# Fitting a nanobody to the helices of a DUF4296 protein

An arginine stands out at this site, hydrogen-bonded to the third binding loop of a nanobody. It belongs to the target, a DUF4296 domain-containing protein from Rubricoccus marinus, whose helices present a mix of charged and hydrophobic side chains.

Target: MKTPLALSTMLLLAACGESPEASGEEGAVPTDTTLAIILADLHLADARAETTGEPLDSLRALAFAHHGTDSVAVERRLREHSEQPEDVSALFGAVQDILRRPTTQTP

Starting nanobody: QVQLQESGGGLVEAGGSLRLSCLGSGLTLIILSMGWFRQAPGKEREFVASIRGFTGSTNYADSVKGRFTISRDNAKNTVYLQMSSLKPEDTAVYYCAGNGISGSYVWGQGTQVTVSS

Here is the predicted structure of the unmutated complex.
């Protein structure tokens, strides 16, 4: 079985057969996990600077460079999410999870 | 686009207590840590205490360790400074500050604390 598409034609599913899982309408936008990872790395850079005395600006610059972004782009992306409180809440929770904050619900 | 507003300052006798509050508004997810600084007349502004935004780790100036406690209520977007065993040398304008992702600090307007002997 091959899908020999030579141009950027939109690839439609070639096999169906599967029961599509429920395709019901979802009320929430998926969490922006890429942004959550960037924010978590910035928090870790700050924590490292406080612990080691390394220059904070240098550690933040490495985090931005690793993600191919900068503070202006991150702030803009956050502002877009801030128009929808569910997005902000989900993003906050995702950052907490990445920083491995212990959950208090289950020991 | 972040704004910080302090409250809770006032006049208190030596040995007394006060709680300062700092309410954040706007795009507060850009703030990575929050803290308190103070400036007495004729002196430079000095660090008092800080708290990291997600881990809750705290740091204190030596002059206030054991007497001041910084805490955070994420649901209210508020940082507190509980001050106890106050001394006349704690008299100052207290500023709330946040360190943002750009490296800049966001500052509140300050609240006066006066400790009388």
């Amino acid at each position: 079985m091959k899908t020999p598409l030579a141009l950027s034609t939109m690839l439609l599913l070639a096999a169906c057969g599967e029961s599509p899982e429920a395709s019901g309408e979802e009320g929430a936008v998926p969490t922006d996990t890429t942004l959550a990872i960037i924010l978590a790395d910035l928090h870790l850079a700050d924590a490292r600077a406080e612990t080691t005395g390394e220059p904070l600006d240098s550690l933040r610059a490495l985090a931005f460079a690793h993600h191919g972004t900068d503070s202006v782009a991150v702030e803009r992306r956050l502002r877009e999410h801030s128009e929808q409180p569910e997005d902000v809440s989900a993003l906050f929770g995702a950052v907490q999870d990445i920083l491995r904050r212990p959950t208090t619900q289950t020991p | 686009q972040v704004q910080l507003q302090e409250s809770g300052g006032g006049l208190v006798e030596a040995g007394g207590s006060l709680r300062l509050s700092c309410l954040g508004s706007g795009l507060t997810l850009i703030i990575l840590s929050m803290g308190w600084f103070r400036q007495a007349p004729g002196k430079e502004r000095e660090f008092v205490a800080s708290i990291r935004g997600f881990t809750g780790s705290t740091n204190y100036a030596d002059s206030v360790k054991g007497r001041f406690t910084i805490s955070r209520d994420n649901a209210k977007n508020t940082v507190y400074l509980q001050m106890s065993s106050l001394k006349p040398e704690d008299t100052a304008v207290y500023y709330c500050a946040g360190n943002g992702i750009s490296g800049s600090y966001v500052w509140g307007q300050g609240t006066q604390v006066t400790v009388s002997s």

Every statement about binding here comes from a prediction, with structures and outcomes alike computed rather than measured. Numbering runs sequentially along each chain, without an antibody scheme.

That arginine is Arg60. Initially, the binder's CDR1 lies against target Glu75, Leu78 and Arg79, while CDR2 reaches target Glu50 and a patch around Phe92. All substitutions are in the binder, and each candidate is compared with the parent sequence, the best design so far.

## CDR3 and the surface around target Arg60

What happens with T28L+G100E+I101M, which alters CDR1 and CDR3 together?

Result: Predicted binding is greatly reduced. In the parent sequence, Thr28 has no steady contact, the backbones of Gly100 and Ile101 hydrogen-bond to target Arg60, and Ile101 rests on target Leu42, Ser71 and Val74. The candidate cannot be placed reliably on the target, and no single substitution can be blamed.

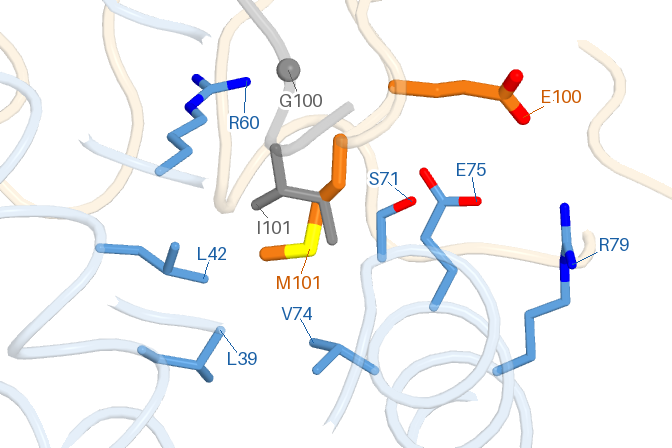
I101M and G100E near target Leu42, Arg60 and Val74, with old side chains gray, new ones orange and target residues blue. Each close-up shows one of several predicted models, with close polar atoms joined by dashes; the text follows the consensus of the predictions, so the two can differ.

Does the same CDR3 pair fare differently with another CDR1 partner, in I30P+G100E+I101M?

Result: Predicted affinity is again far lower. Proline replaces an isoleucine that lies against target Glu75, and no dependable pose emerges. The shared pair, which adds a charge and trades a branched side chain for a flexible one, is a natural suspect, though I30P may carry its own cost.

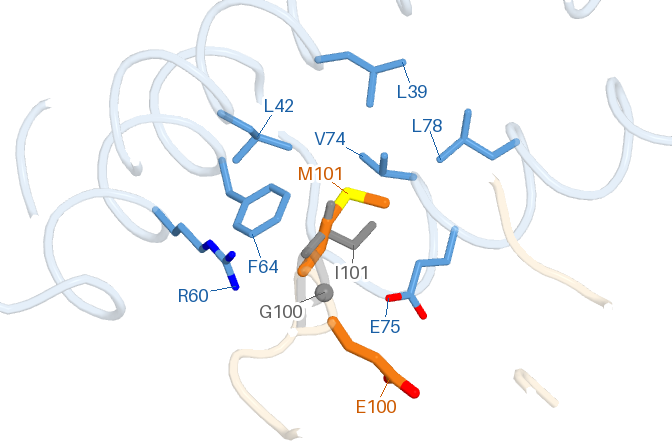
I101M and G100E with target Arg60, Phe64, Val74 and Glu75.

## CDR2 and its neighbours, from target Glu50 to Phe92

What does R52S do, exchanging a long cationic side chain in CDR2 for a short neutral one?

Result: This candidate is expected to be a much weaker binder. Binder Arg52 lies along target Ala47 and forms a salt bridge with Glu50. Serine has neither the reach nor the charge, which probably explains why the complex becomes uncertain.

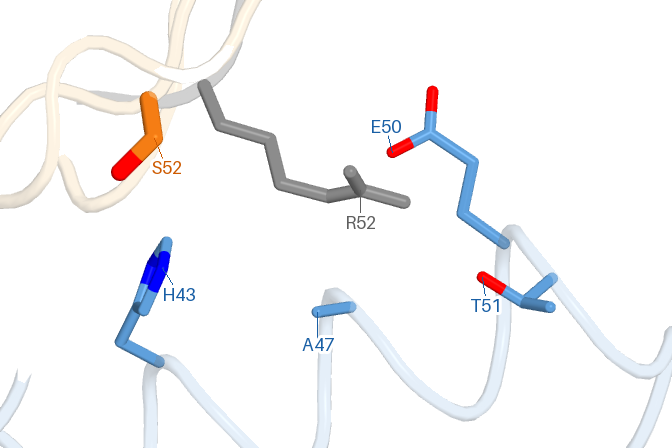
R52S with target His43, Ala47 and Glu50.

How about a substitution in every loop, L32P+F54S+I101V?

Result: The combination is predicted to be very harmful. Binder Leu32 normally meets target Leu42, His43 and Asp46, while binder Phe54 covers target His43, Phe92, Val95, Gln96 and Leu99. With Ile101 also shortened, the binder finds no convincing position, plausibly because all three loops give up hydrophobic surface.

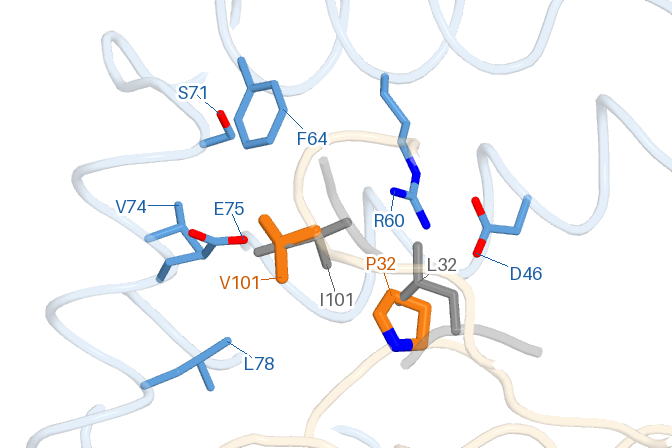
I101V and L32P with target Asp46, Arg60 and Val74.

What follows from L27F+I30D+F54L, in CDR1 and CDR2?

Result: Predicted affinity is much lower. The binder gains bulk where Leu27 meets target Glu75, Leu78 and Arg79, gains an acid where Ile30 meets target Glu75, and loses the ring at 54. Charge repulsion and poorer packing are reasonable guesses, but there is no trustworthy pose to check them against.

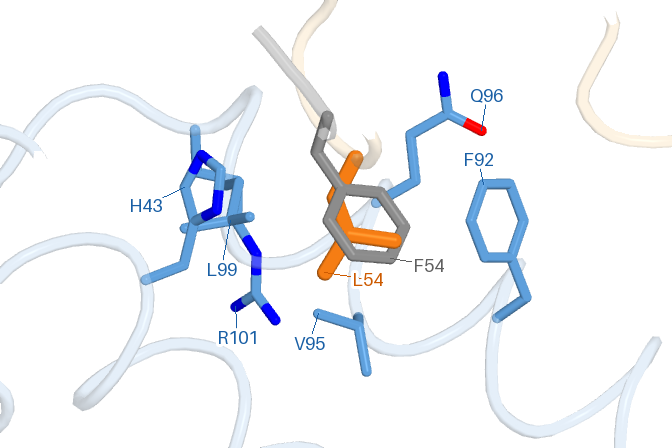
F54L with target His43, Phe92, Val95 and Leu99.

## CDR1 and CDR3 around target Glu75 and Leu78

How does the binder respond to L27P+G53P+G100E, with prolines in CDR1 and CDR2 and an acid in CDR3?

Result: Predicted binding is improved, and this becomes the parent sequence. Of Leu27's partners, Pro27 keeps only target Arg79. Pro53 has no steady contact, where glycine grazed target His43. Glu100 retains the backbone bond to target Arg60, although its charge sits near target Glu75, which binder Ile101 now touches.

These contacts hardly explain the gain. Proline restricts the backbone and may hold the loops in a useful shape, but the three substitutions share the credit.

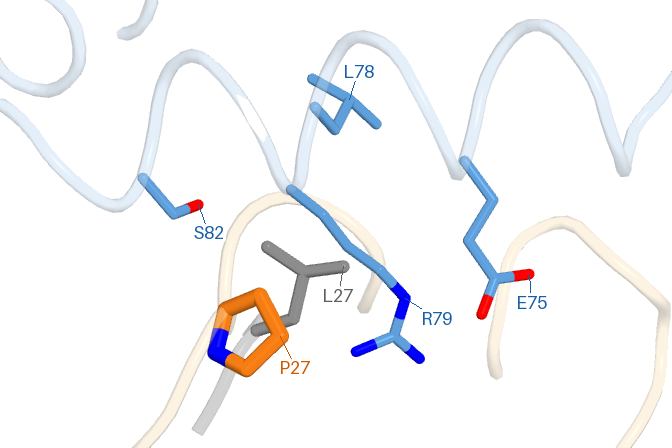
L27P with target Glu75, Leu78, Arg79 and Ser82.

What about a further proline in CDR1, I30P?

Result: It is expected to reduce affinity sharply. Binder Ile30 now sits against target Glu75 and Leu78, whereas proline only brushes target Phe92. Lost packing, perhaps with a distorted loop, is the likely cost.

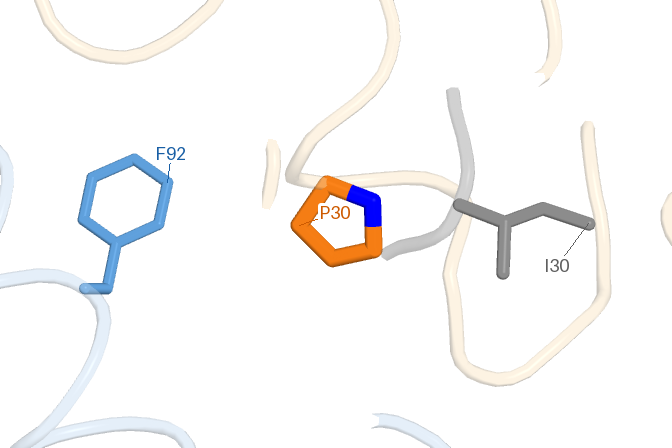
I30P near target Phe92, with the old binder laid onto the new pose.

What is the effect of giving a CDR3 glycine a small polar side chain, G103S?

Result: Predicted binding is strongly reduced. Glycine scarcely reaches target Arg60 and serine hydrogen-bonds to it, so the contacts do not account for the loss. The loop may need glycine's backbone freedom; an added hydrogen bond is no guarantee of a better design.

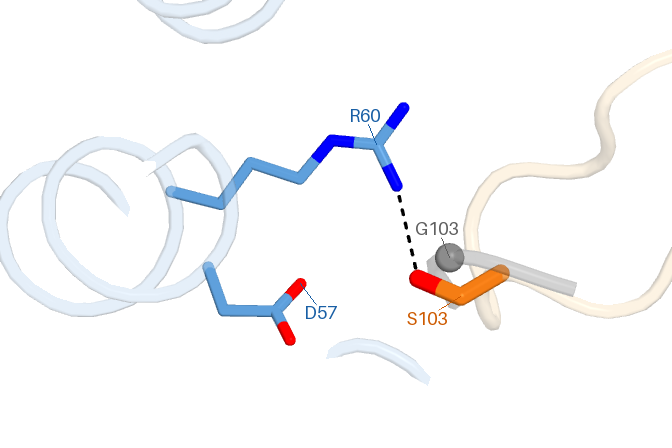
G103S with target Asp57 and Arg60.

Where does I101K lead, with its positive charge in CDR3?

Result: The candidate is expected to be a far weaker binder. Ile101 nestles against target Leu42, Val74 and Glu75. Lysine could in principle pair with that glutamate, yet no reliable complex appears, suggesting that this partly hydrophobic spot accommodates a charge poorly.

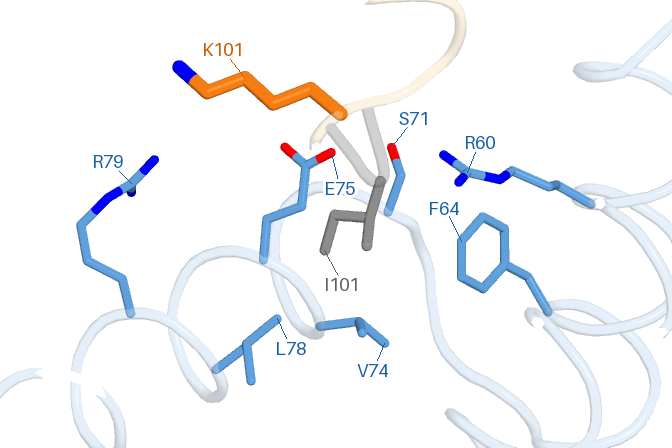
I101K with target Phe64, Val74, Glu75 and Leu78.

What if a CDR1 leucine becomes alanine, in L29A?

Result: Predicted affinity is far lower. Binder Leu29 spans target Leu78, Val88 and Leu91, while alanine only skims Leu78. Binder Phe54 also loses its contact with target Gln96. A methyl group seems too small to cover this hydrophobic patch.

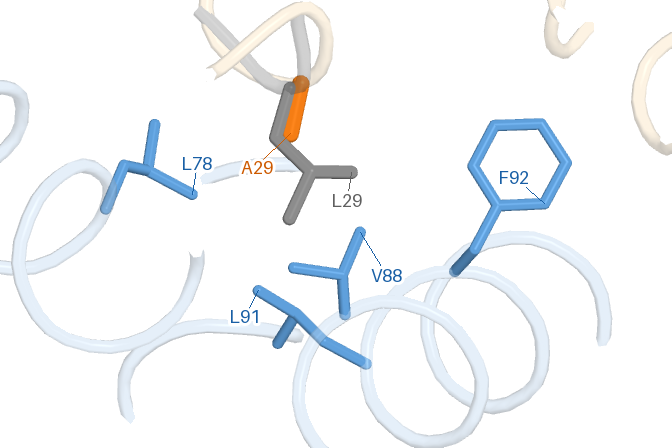
L29A with target Leu78, Val88, Leu91 and Phe92.

And what does the neighbouring T28L do on its own?

Result: It is predicted to be helpful, and it joins the parent sequence. Neither threonine nor leucine touches the target steadily here, so the effect may be indirect, through loop shape. With T28L and G100E both now accepted, suspicion in the first candidate falls on I101M, although the backgrounds differ.

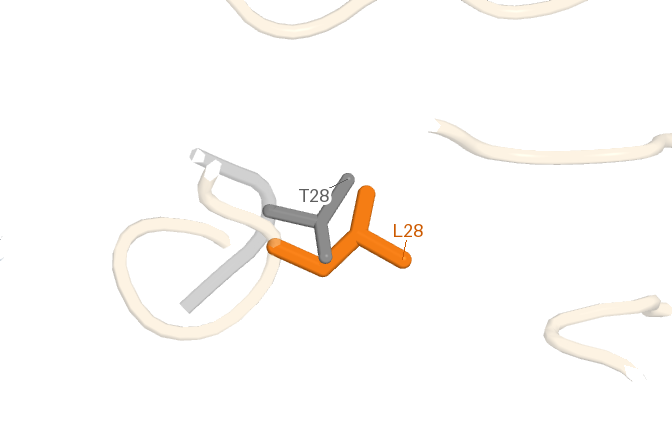
T28L, with no target residue close enough to be drawn.

## The loops facing target Val88 and Phe92

What comes of L29I+I31Y+G103A, which reshapes two CDR1 side chains and adds a methyl in CDR3?

Result: Predicted binding is reduced. Where binder Ile31 merely grazed target His43, Tyr31 meets target Leu39, Leu78, Leu91 and Phe92. Ile29 loses leucine's hold on the last three of these, and Ala103 settles against target Asp57.

The pose shifts too. Binder Pro27 and Leu28 gain target Ser82 and Leu78 respectively, Ile30 trades target Glu75 and Leu78 for Phe92, and Leu32 leaves target Leu42. The new contacts apparently do not repay what is disturbed.

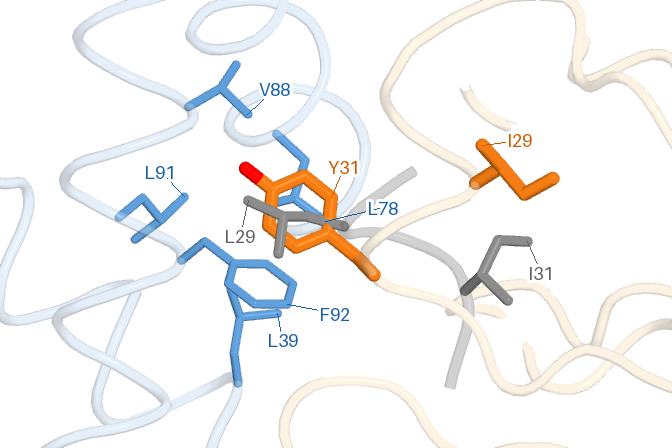
I31Y and L29I with target Leu39, Leu78, Leu91 and Phe92.

How does I31L+F54Y fare, moving a branch point in CDR1 and adding a hydroxyl in CDR2?

Result: Predicted affinity is higher, and both substitutions enter the parent sequence. Leu31 engages target Val88 and Phe92. Tyr54 keeps all of phenylalanine's partners and adds a backbone hydrogen bond to target Gln96.

The binder moves, bringing Pro27 onto target Ser82, Pro85 and Val88, while Leu29 releases target Leu78, Leu91 and Phe92. CDR1 appears to have another way of covering this surface, though neither substitution is tested alone.

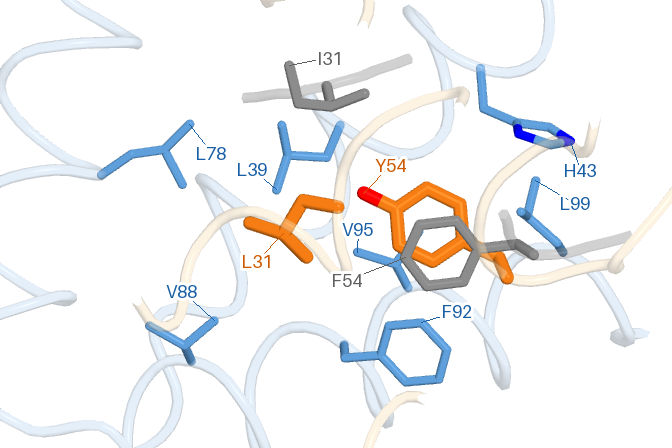
F54Y and I31L with target His43, Val88, Phe92 and Leu99.

What happens when the CDR2 proline becomes a branched hydrophobic residue, P53I?

Result: This is expected to reduce affinity greatly. Pro53 makes only glancing contact with target His43, whereas isoleucine presses against target Phe92 in a shifted pose. Binder Leu29 and Ile30 recover some earlier contacts, but Pro27 loses target Pro85 and Val88, and Leu28 loses target Leu78. Proline may therefore matter chiefly for the arrangement it supports.

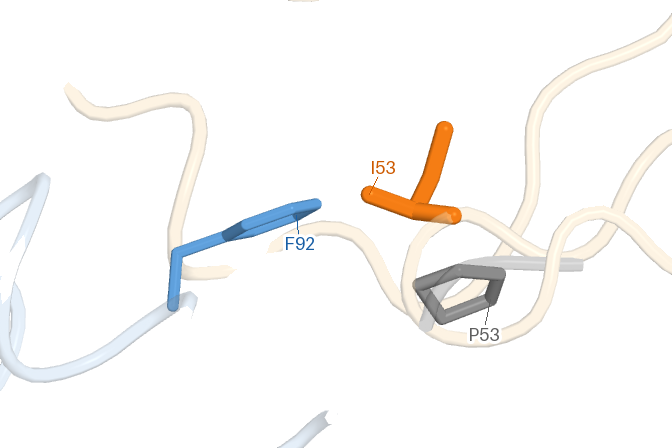
P53I near target Phe92, with the old binder superimposed on the new pose.

## The polar contacts and the CDR1 edge

What does an aromatic side chain do at CDR2 position 52, in R52Y?

Result: It is predicted to be highly harmful. Binder Arg52 lies against target His43 and Ala47 and pairs with Glu50; with tyrosine, the binding mode is unresolved. Both a small and a large neutral replacement fare badly, which points to the positive charge.

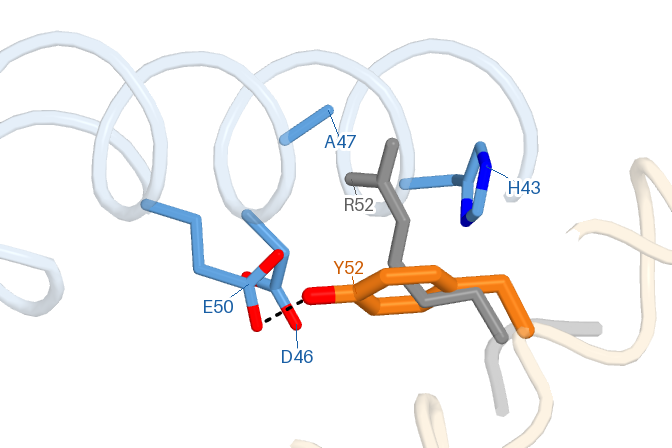
R52Y with target His43, Asp46, Ala47 and Glu50.

What about P27Q+S102K, placing long polar side chains in CDR1 and CDR3?

Result: Predicted binding is much reduced. Lys102 forms a salt bridge with target Glu75 in place of serine's backbone hydrogen bond. Gln27, however, gives up target Ser82, Pro85 and Val88 for a faint touch on Arg79. Binder Leu28 loses target Leu78, and binder Ile30 and Leu31 lose target Val88. The loosening of CDR1 probably outweighs any benefit from the charge pair.

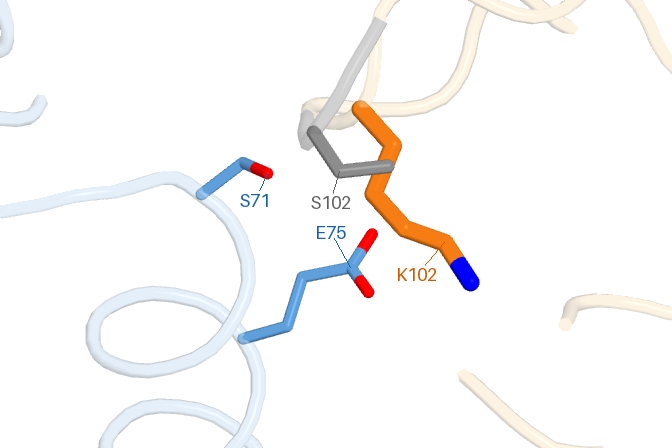
S102K with target Ser71 and Glu75.

How does P27L+Y54F+N99Q compare, restoring two starting residues and lengthening a CDR3 amide?

Result: This candidate is expected to be a much weaker binder. Leu27 only skirts target Leu78 and Ser82, and binder Gln99 lacks asparagine's hydrogen bond to target Arg60. Leu31 loses target Val88, and Ser102 its bond to target Glu75. Phe54 keeps most of its packing and the backbone bond to target Gln96, so the other two substitutions look the likelier causes.

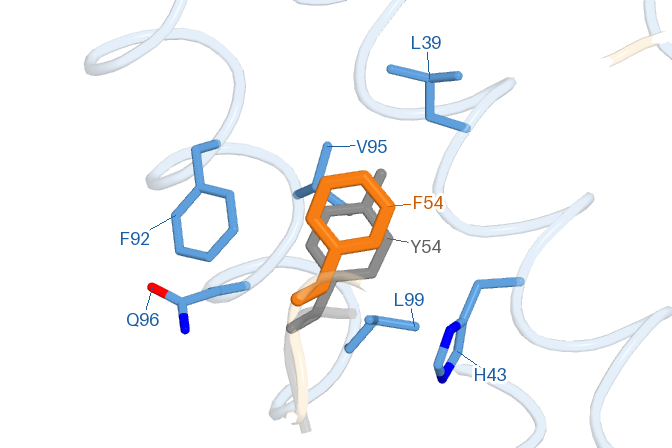
Y54F with target His43, Phe92, Gln96 and Leu99.

## The whole interface

The best design carries L27P+T28L+I31L+G53P+F54Y+G100E. Its interface is modelled with confidence, and its predicted binding is greatly improved over the start.

Final nanobody: QVQLQESGGGLVEAGGSLRLSCLGSGPLLILLSMGWFRQAPGKEREFVASIRPYTGSTNYADSVKGRFTISRDNAKNTVYLQMSSLKPEDTAVYYCAGNEISGSYVWGQGTQVTVSS

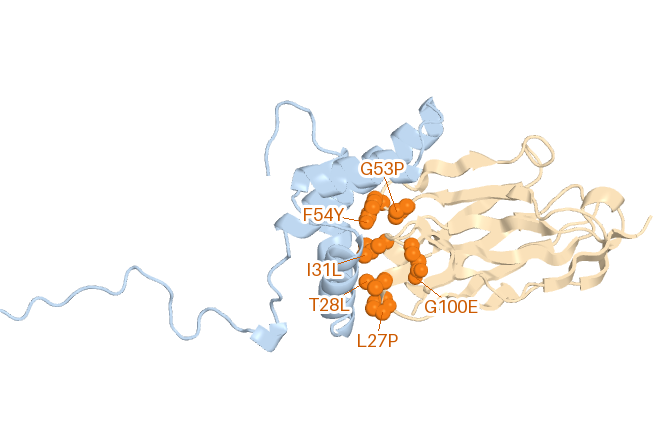
The final complex, with the target pale blue, the binder pale orange and side chains that differ from the start as orange spheres.

What does this target want from a binder? In CDR1, the predictions favor proline at 27 and aliphatic side chains at 28, 30 and 31, together covering target Leu78, Ser82, Pro85, Val88 and Phe92. In CDR2, they favor arginine at 52 opposite target Glu50, proline at 53, and an aromatic ring at 54 against target His43 and the helix bearing Phe92. In CDR3, they favor Asn99 and the backbone of 100 and 101 bonded to target Arg60, with isoleucine at 101 against target Leu42, Phe64 and Val74, the backbone of Ser102 bonded to target Glu75, and glycine at 103.

The predictions argue against neutralizing binder position 52, putting lysine at 101 or proline at 30, and shrinking Leu29 while it carries hydrophobic contacts. They also give little reason to pursue an extra hydrogen bond or salt bridge at the expense of the loops' existing fit.